# Fitting a nanobody to a LytTR domain

How does a binder grip a surface where acids, bases and hydrophobic side chains lie side by side? Covering a charge costs it water, so it needs a new partner, while the nonpolar groups next door need a close fit. This is the problem posed by a site made of strands and loops on an HTH LytTR-type domain-containing protein from Bacillales.

Target sequence: MIEQIKQNYISLIGLKEETTYSLIADDLYYIESVDSKTFIYDENHVYESNKKLYELEKLLESTHFIRISKNLIVNTMYVDHVRALFNGRFEATLTNGEKVIVNRHYAKSFKEKFLK

Starting nanobody: QVQLVESGGGLVQAGGSLRLSCAASGNIFRRKTWGWYRQTPGSQRELVATISIDLAFGAGNTNYVDSVKGRFTISGDNAKNTVYLQMSSLKPEDTAVYYCNLILYILGDDDKYDYWGQGTQVTVSS

Here is the predicted structure of the unmutated complex.
Amino acid sequence: MIEQIKQNYISLIGLKEETTYSLIADDLYYIESVDSKTFIYDENHVYESNKKLYELEKLLESTHFIRISKNLIVNTMYVDHVRALFNGRFEATLTNGEKVIVNRHYAKSFKEKFLK
Amino acid sequence: QVQLVESGGGLVQAGGSLRLSCAASGNIFRRKTWGWYRQTPGSQRELVATISIDLAFGAGNTNYVDSVKGRFTISGDNAKNTVYLQMSSLKPEDTAVYYCNLILYILGDDDKYDYWGQGTQVTVSS
């Protein structure tokens, strides 16, 4: 007998090519604000959100997502390793090989979330 | 580390065509700007064309210096980590060393990595 466990999933709404998608947060790599528009990235695709970065940060506060700059929220589930840089910054390498910078202002909160 | 290798230069008569290629070795990020620059002896390096590739901005945005608009086309192939410059209706004034440039943008900061190729000679005879 297989025990079925009801799980709580956080989903975000993303728009791509006039199609609306329900995106499971645990599948997403990062969220970026560019020119007042918000973009959500999974491993291979990008979607536009109609929410501001701070609104998505709040929706994701119970997840592995953490703000790492004024314009970027990263999912620490997909951080493979980190490297210290000059001036109190970190370079994080994601599981897909992409690199992101954790700005000095956000470095403490990032370390607390990633290293705990 | 990224290394850039240009190819496709050579001697061509005015009115002719050439296609330059520049391939990057190593891991490169989704967010990047390719550029072609050219330089004649005694002059500063001149921008010829750029293409910015970022999924958030859709298809790559191109930019050209006025003197090549309508004659040159920049394009990219992300699968091959390669940029091309298709040059048509070549003029003797297009004679120069052409350099490939790659800017890799690091998300989360304004930092970037800037790479240059060794250059390939293009000579347009009249």

All structures here are computer models, and every binding effect is predicted from them rather than measured.

Residues are numbered sequentially along each chain, without an antibody scheme, and belong to the nanobody unless assigned to the target. Each candidate is made from the best design so far, the reference, and compared with it.

## 1. G108->V

What happens when G108->V puts a branched side chain into CDR3? The result is a predicted loss, so glycine stays.

G108 only brushes target S69, L72 and I101. With valine, the nanobody cannot be placed reliably, which leaves the cause uncertain. The loop may need glycine's small size or its backbone freedom.

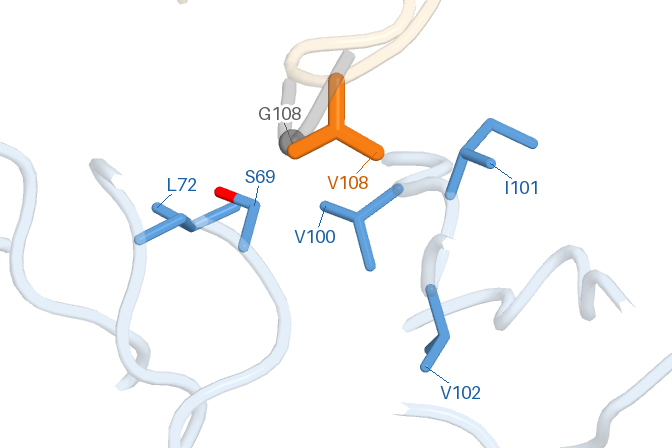
G108->V near target S69, L72, V100, I101 and V102, with the old residue gray, the new one orange and the target's residues blue. The close-ups each come from a single predicted structure, whose polar contacts are dashed; only those that persist from model to model count as bonds in the text.

## 2. D110->G

How does D110->G, which removes an acid from CDR3, affect binding? It gives a predicted gain and becomes the reference.

Neither residue keeps a steady hold on the target, but nearby I106 now rests against target K99. Glycine may let the loop settle differently, an indirect effect that the contacts cannot establish.

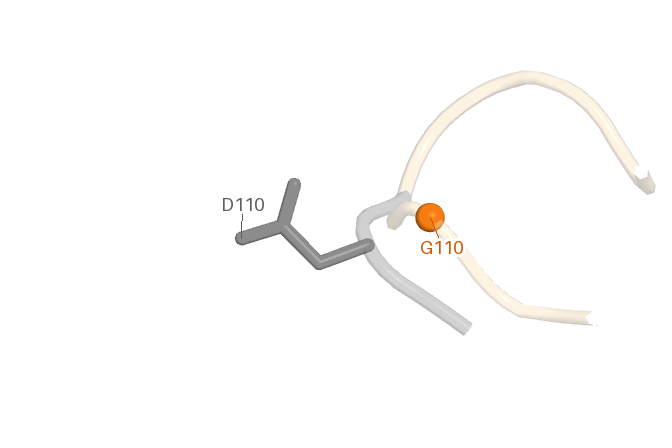
D110->G, with no target residue close enough to draw.

## 3. L55->K

Does adding a positive charge to CDR2 with L55->K matter? Predicted binding is about the same, and the reference keeps leucine.

Neither leucine nor lysine engages the target consistently, which may be why such different side chains serve equally well.

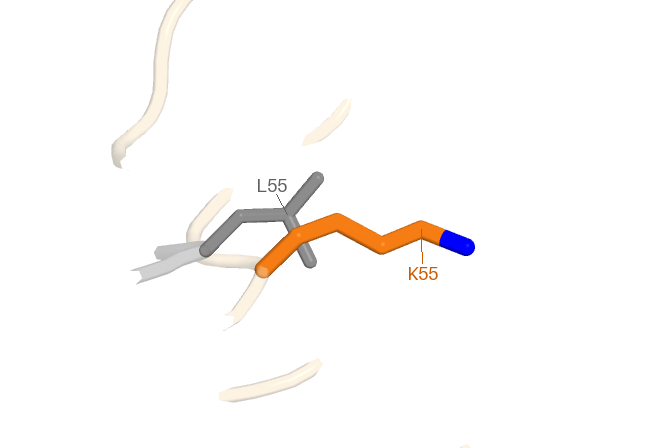
L55->K, with no target residue within drawing range.

## 4. R30->S

What follows when R30->S trades a long, charged CDR1 side chain for a short, polar one? The candidate is a poorer predicted binder and is set aside.

R30 lies against target E98 and forms a salt bridge with it, while hydrogen-bonding to target Y30 and the backbone of target E43. Serine has neither the charge nor the reach. That is a likely explanation, though the mutant yields no trustworthy structure to check.

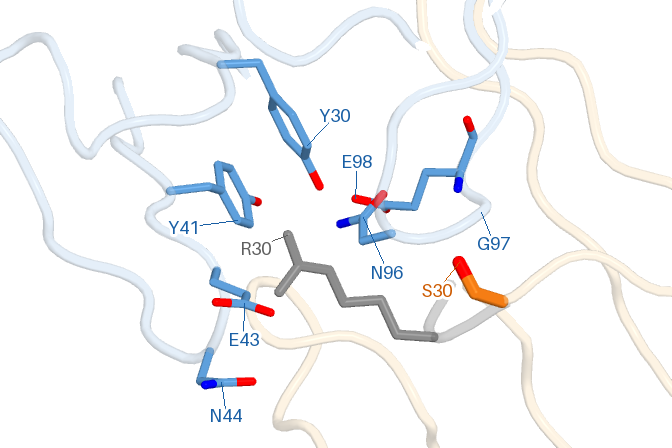
R30->S among target residues including Y30, Y41, E43 and E98.

## 5. L107->V

What does shortening a hydrophobic CDR3 side chain with L107->V do? It is predicted to boost binding and is carried forward.

Leucine meets target Y30 and V100, and its backbone hydrogen-bonds to that of target K99 and I101. Valine keeps these contacts except the bond to target I101, and also nestles against target L72 and E98.

Elsewhere, N27 bonds to the backbone of target G97, R31 gains a salt bridge to target E98, and the G108 backbone bonds to target E32, while A56 leaves target F39. The smaller side chain may let CDR1 and CDR3 seat more closely.

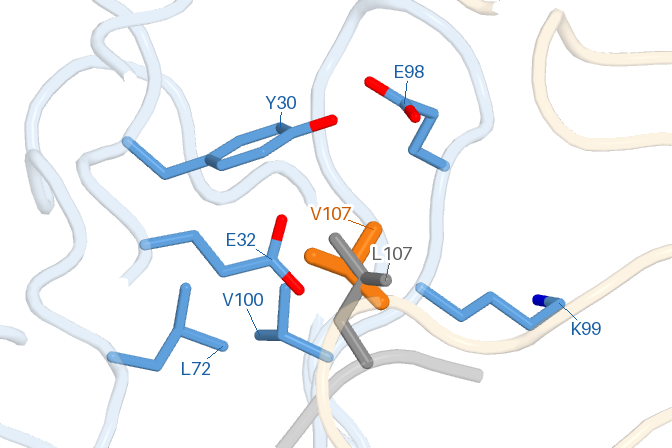
L107->V beside target Y30, E32, L72, E98, K99 and V100.

## 6. F29->W/I106->T

How does F29->W/I106->T fare, with a larger ring in CDR1 and a hydroxyl in CDR3? The pair brings a predicted gain, and both mutations enter the reference.

Phenylalanine covers target G97 and E98, and tryptophan extends that cover to target K99. Threonine retains isoleucine's contact with target K99 and I101 but gives up target V100. V107 regains its backbone bond to target I101, although some other contacts lapse, including the bond from G108 to target E32. Because the mutations arrive together, neither can take the credit alone.

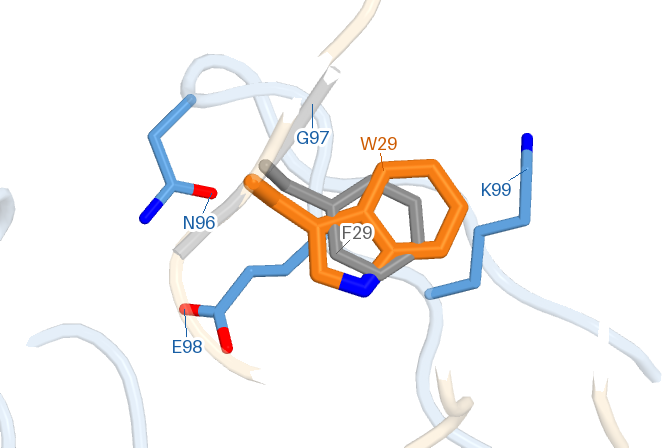
F29->W beside target N96, G97, E98 and K99.

## 7. T106->S

What if T106->S removes a methyl group but keeps the hydroxyl? This is predicted to diminish binding, so threonine remains.

Serine still touches target K99 but no longer target I101. The backbone bond from V107 to target I101 goes too, as does the hydrogen bond from Y113 to target R83. Threonine's branch probably helps hold CDR3 against the target strand.

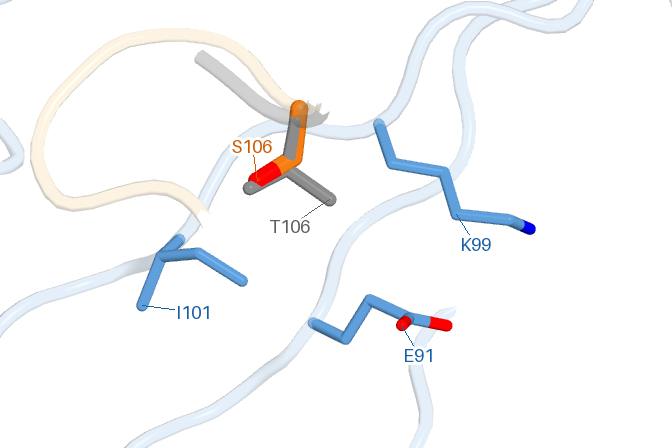
T106->S near target E91, K99 and I101.

## 8. R31->V

How does CDR1 respond to a compact hydrophobic residue, R31->V? The predicted loss is large, and arginine stays.

R31 forms salt bridges with target E32 and E98, hydrogen-bonds to target Y30 and Y41, and leans on the latter ring. Valine makes no lasting contact, and N27 loses its hold on target G97. R30 picks up target E32, but that apparently cannot replace the network.

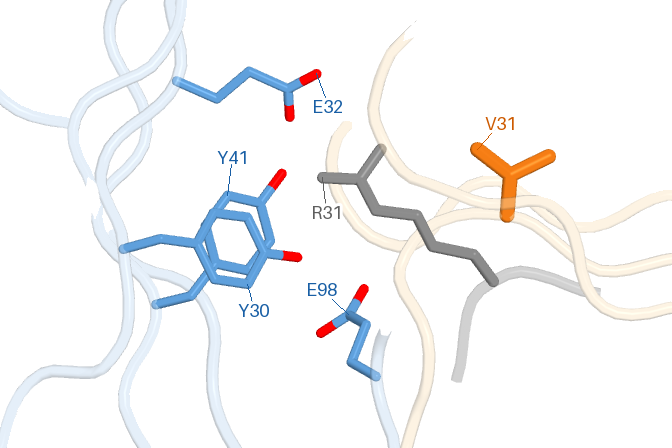
R31->V with target Y30, E32, Y41 and E98.

## 9. I28->H/R31->K

What about I28->H/R31->K, which adds a polar ring to CDR1 and exchanges one base for another? This candidate is a poorer predicted binder, and neither mutation is kept.

Where isoleucine has no steady partner, histidine touches target N44 and bonds backbone to backbone with target N96. Lysine, however, holds none of arginine's contacts. Those losses may outweigh the additions, but this pair cannot separate the two effects.

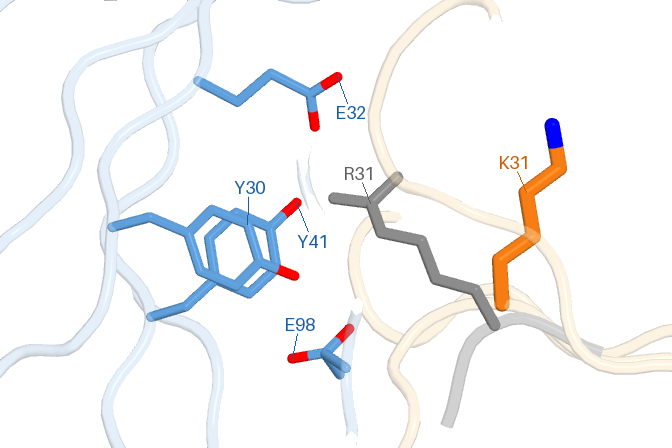
R31->K from the double mutant, with target Y30, E32, Y41 and E98.

## 10. I28->H

What does I28->H do by itself? It gives a predicted loss, leaving the reference unchanged.

Histidine again reaches target N44, but N27 loses its bond to target G97, and R31 its links to target Y30 and E98. New contacts appear, including a salt bridge from D111 to target R83, yet they seem not to repay the disturbance to CDR1.

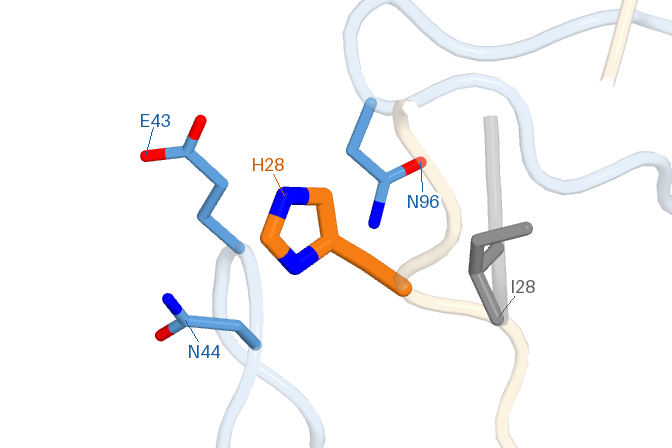
I28->H near target E43, N44 and N96, with the old binder laid onto the new pose.

## 11. R31->K

And what does R31->K do by itself? It is predicted to diminish binding and is dropped.

Lysine preserves the salt bridge to target E32 and the contacts with target Y41, but misses target Y30 and E98. Charge seems to be only part of the requirement: arginine's broad, flat guanidinium group can span partners that lysine's compact amine cannot.

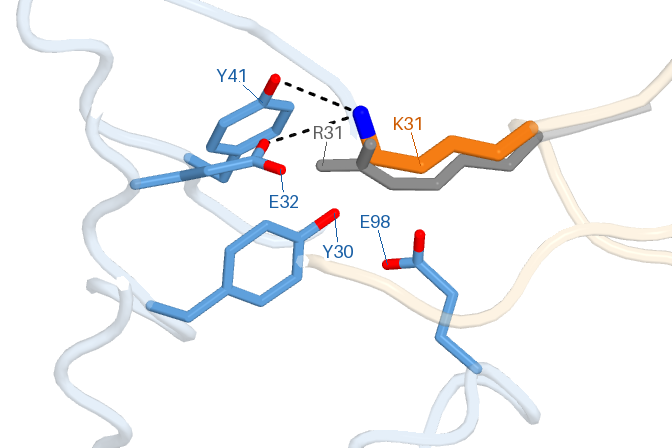
R31->K alone, with target Y30, E32, Y41 and E98.

## 12. R30->S

How does R30->S fare now that the reference has changed? It again brings a predicted loss, and R30 is retained.

Here arginine rests on target Y41 and E98, pairs with the latter's charge, and bonds to the backbone of target D42 and H45. Serine manages only a hydrogen bond to target E98. CDR2 gains contact with target F39 and V46, apparently too little to offset releasing the target loop.

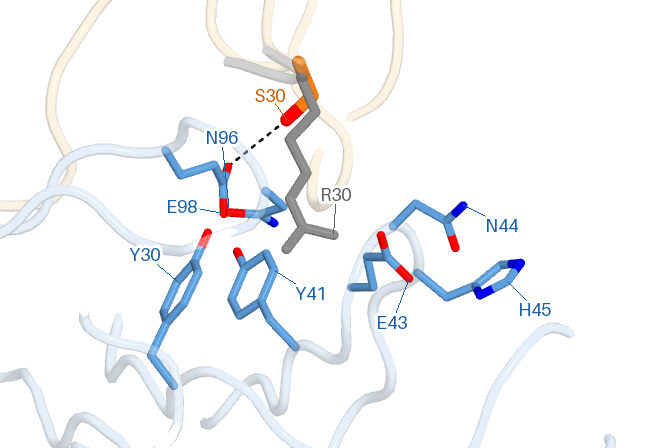
R30->S among target residues including Y41, H45 and E98.

## 13. G108->A

What is the effect of a single added methyl in CDR3, G108->A? The candidate is a poorer predicted binder, so glycine stays.

Glycine grazes target I101, whereas alanine grazes target E32, and neighbouring V107 loses its backbone bond to target I101. Together with the valine result, this suggests that the loop takes a shape best suited to glycine.

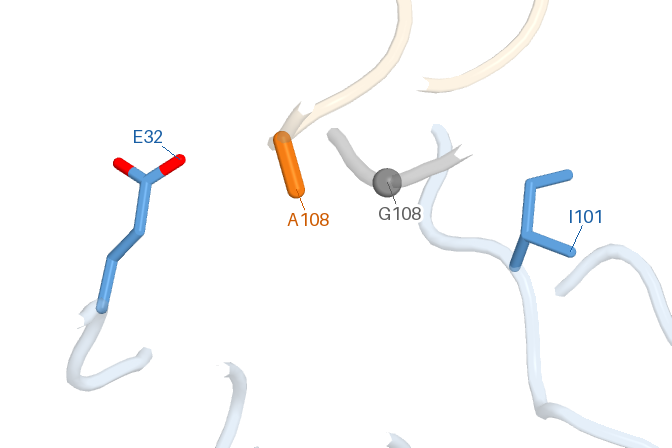
G108->A near target E32 and I101.

## 14. D109->Y

What comes of replacing a CDR3 acid with an aromatic ring, D109->Y? A large predicted loss follows, and aspartate is kept.

D109 only skims target R89, I101 and N103, and tyrosine finds no stable partner. Hydrogen bonds vanish elsewhere: R31 to target Y30, V107 to target I101, and Y113 to target R83. Aspartate's own light contacts do not explain so large an effect. It may support the loop's shape or complement nearby positive charge.

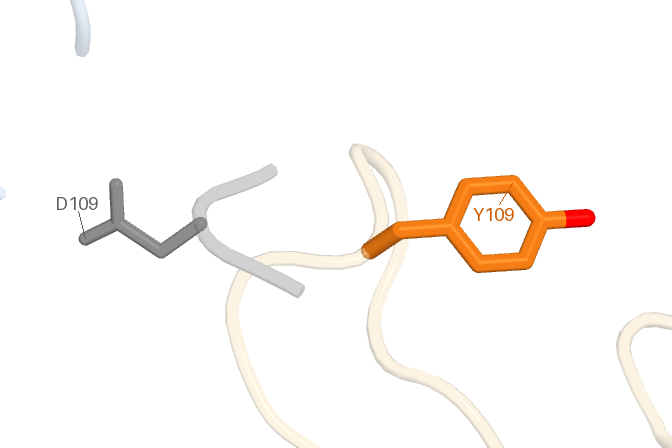
D109->Y with the old binder laid onto the new pose and no target residue close enough to draw.

## 15. R30->S/R31->K

How do the neighbouring mutations R30->S/R31->K behave together? They are predicted to diminish binding, and the reference stands.

Serine hydrogen-bonds to target E98 and lysine pairs with target E32, but the arginines' links to the target's tyrosines and loop backbone are gone. Giving each acid a partner appears to be insufficient, even with CDR2 now touching target V34 and F39.

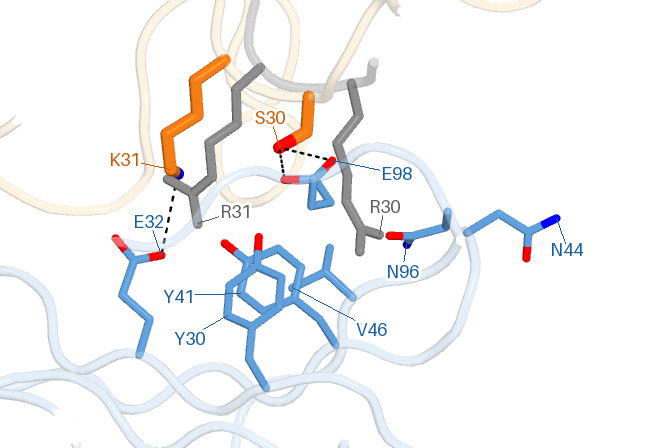
R30->S/R31->K among target residues including Y30, E32, Y41 and E98.

## 16. W29->M

What changes when W29->M swaps a CDR1 ring for a flexible chain? The outcome is a predicted loss, so tryptophan remains.

Methionine reaches target E98 and K99 but not target G97, and R31 loses its salt bridge to target E98. A broad, rigid ring may cover this stretch better and steady its neighbours.

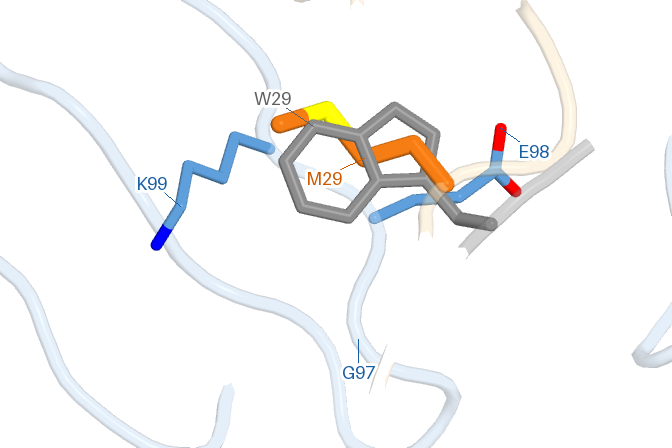
W29->M beside target G97, E98 and K99.

## 17. R31->I

How does R31->I, a hydrophobic replacement larger than valine, perform? It makes a far poorer predicted binder and is discarded.

Isoleucine scarcely reaches target E98 and offers none of arginine's salt bridges or side-chain hydrogen bonds. Both nonpolar replacements cost more than lysine does, which suggests that this acidic patch needs a positive partner.

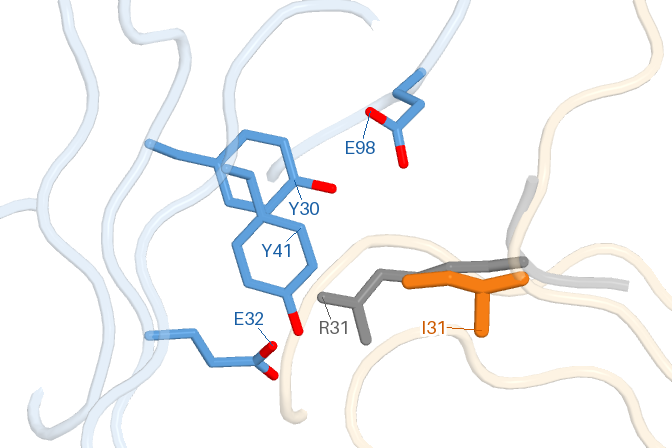
R31->I with target Y30, E32, Y41 and E98.

## 18. I28->H/F57->I

What results from changing CDR1 and CDR2 together with I28->H/F57->I? The pair gives a predicted loss and is not adopted.

Neither original residue has a steady contact, and the replacements only graze the target, histidine at target N96 and isoleucine at target V34. N27 loses its bond to target G97, and R30 trades target D42 for target E32. Since I28->H is unfavorable alone, the part played by F57->I remains unclear.

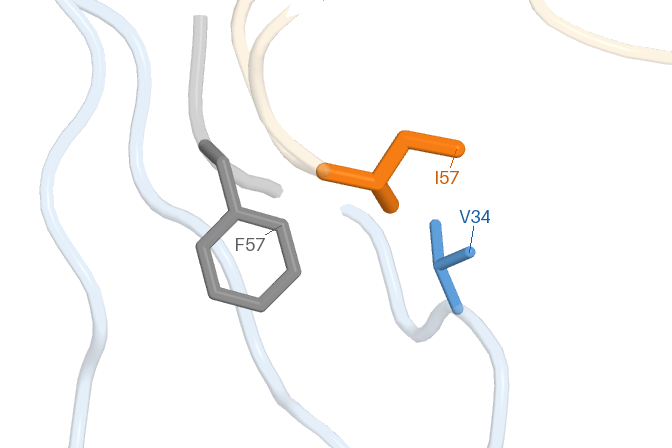
F57->I near target V34, with the old binder laid onto the new pose.

## What the target wants

The best design carries F29->W/I106->T/L107->V/D110->G. It is a far better predicted binder than the starting nanobody, and its interface is modelled with confidence.

Final nanobody: QVQLVESGGGLVQAGGSLRLSCAASGNIWRRKTWGWYRQTPGSQRELVATISIDLAFGAGNTNYVDSVKGRFTISGDNAKNTVYLQMSSLKPEDTAVYYCNLILYTVGDGDKYDYWGQGTQVTVSS

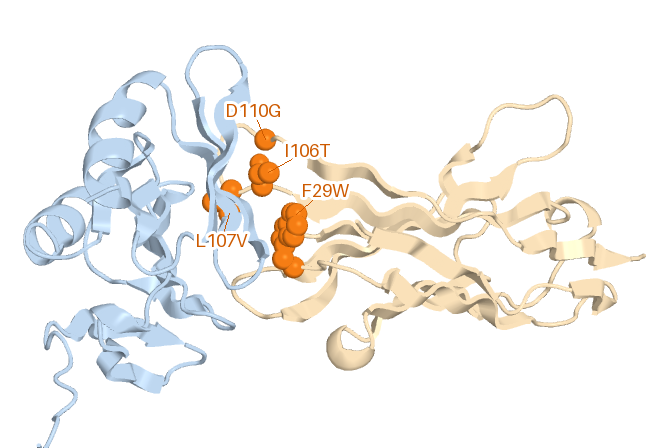
The final complex, with the target pale blue, the binder pale orange and the side chains that differ from the start as orange spheres.

In CDR1, the predictions favor arginine at both 30 and 31, which between them engage target E32 and E98, the adjacent tyrosines and the loop backbone. They also favor a broad aromatic ring at 29, lying across target G97 to K99, with N27 bonded alongside.

In CDR3, they favor compact valine at 107, set against target Y30, L72 and V100, with its backbone paired to the target strand. Threonine is preferred to serine at 106, glycine suits 108 and 110, and aspartate is preferred to tyrosine at 109. D111 pairs with target R89 and Y113 bonds to target R83 and E91, though neither is tested by mutation.

The predictions argue most strongly against a nonpolar residue at 31 or tyrosine at 109, and also against serine at 30, histidine at 28 and added bulk at 108. They favor preserving the CDR1 network and the CDR3 backbone pairing over collecting new contacts at the edges.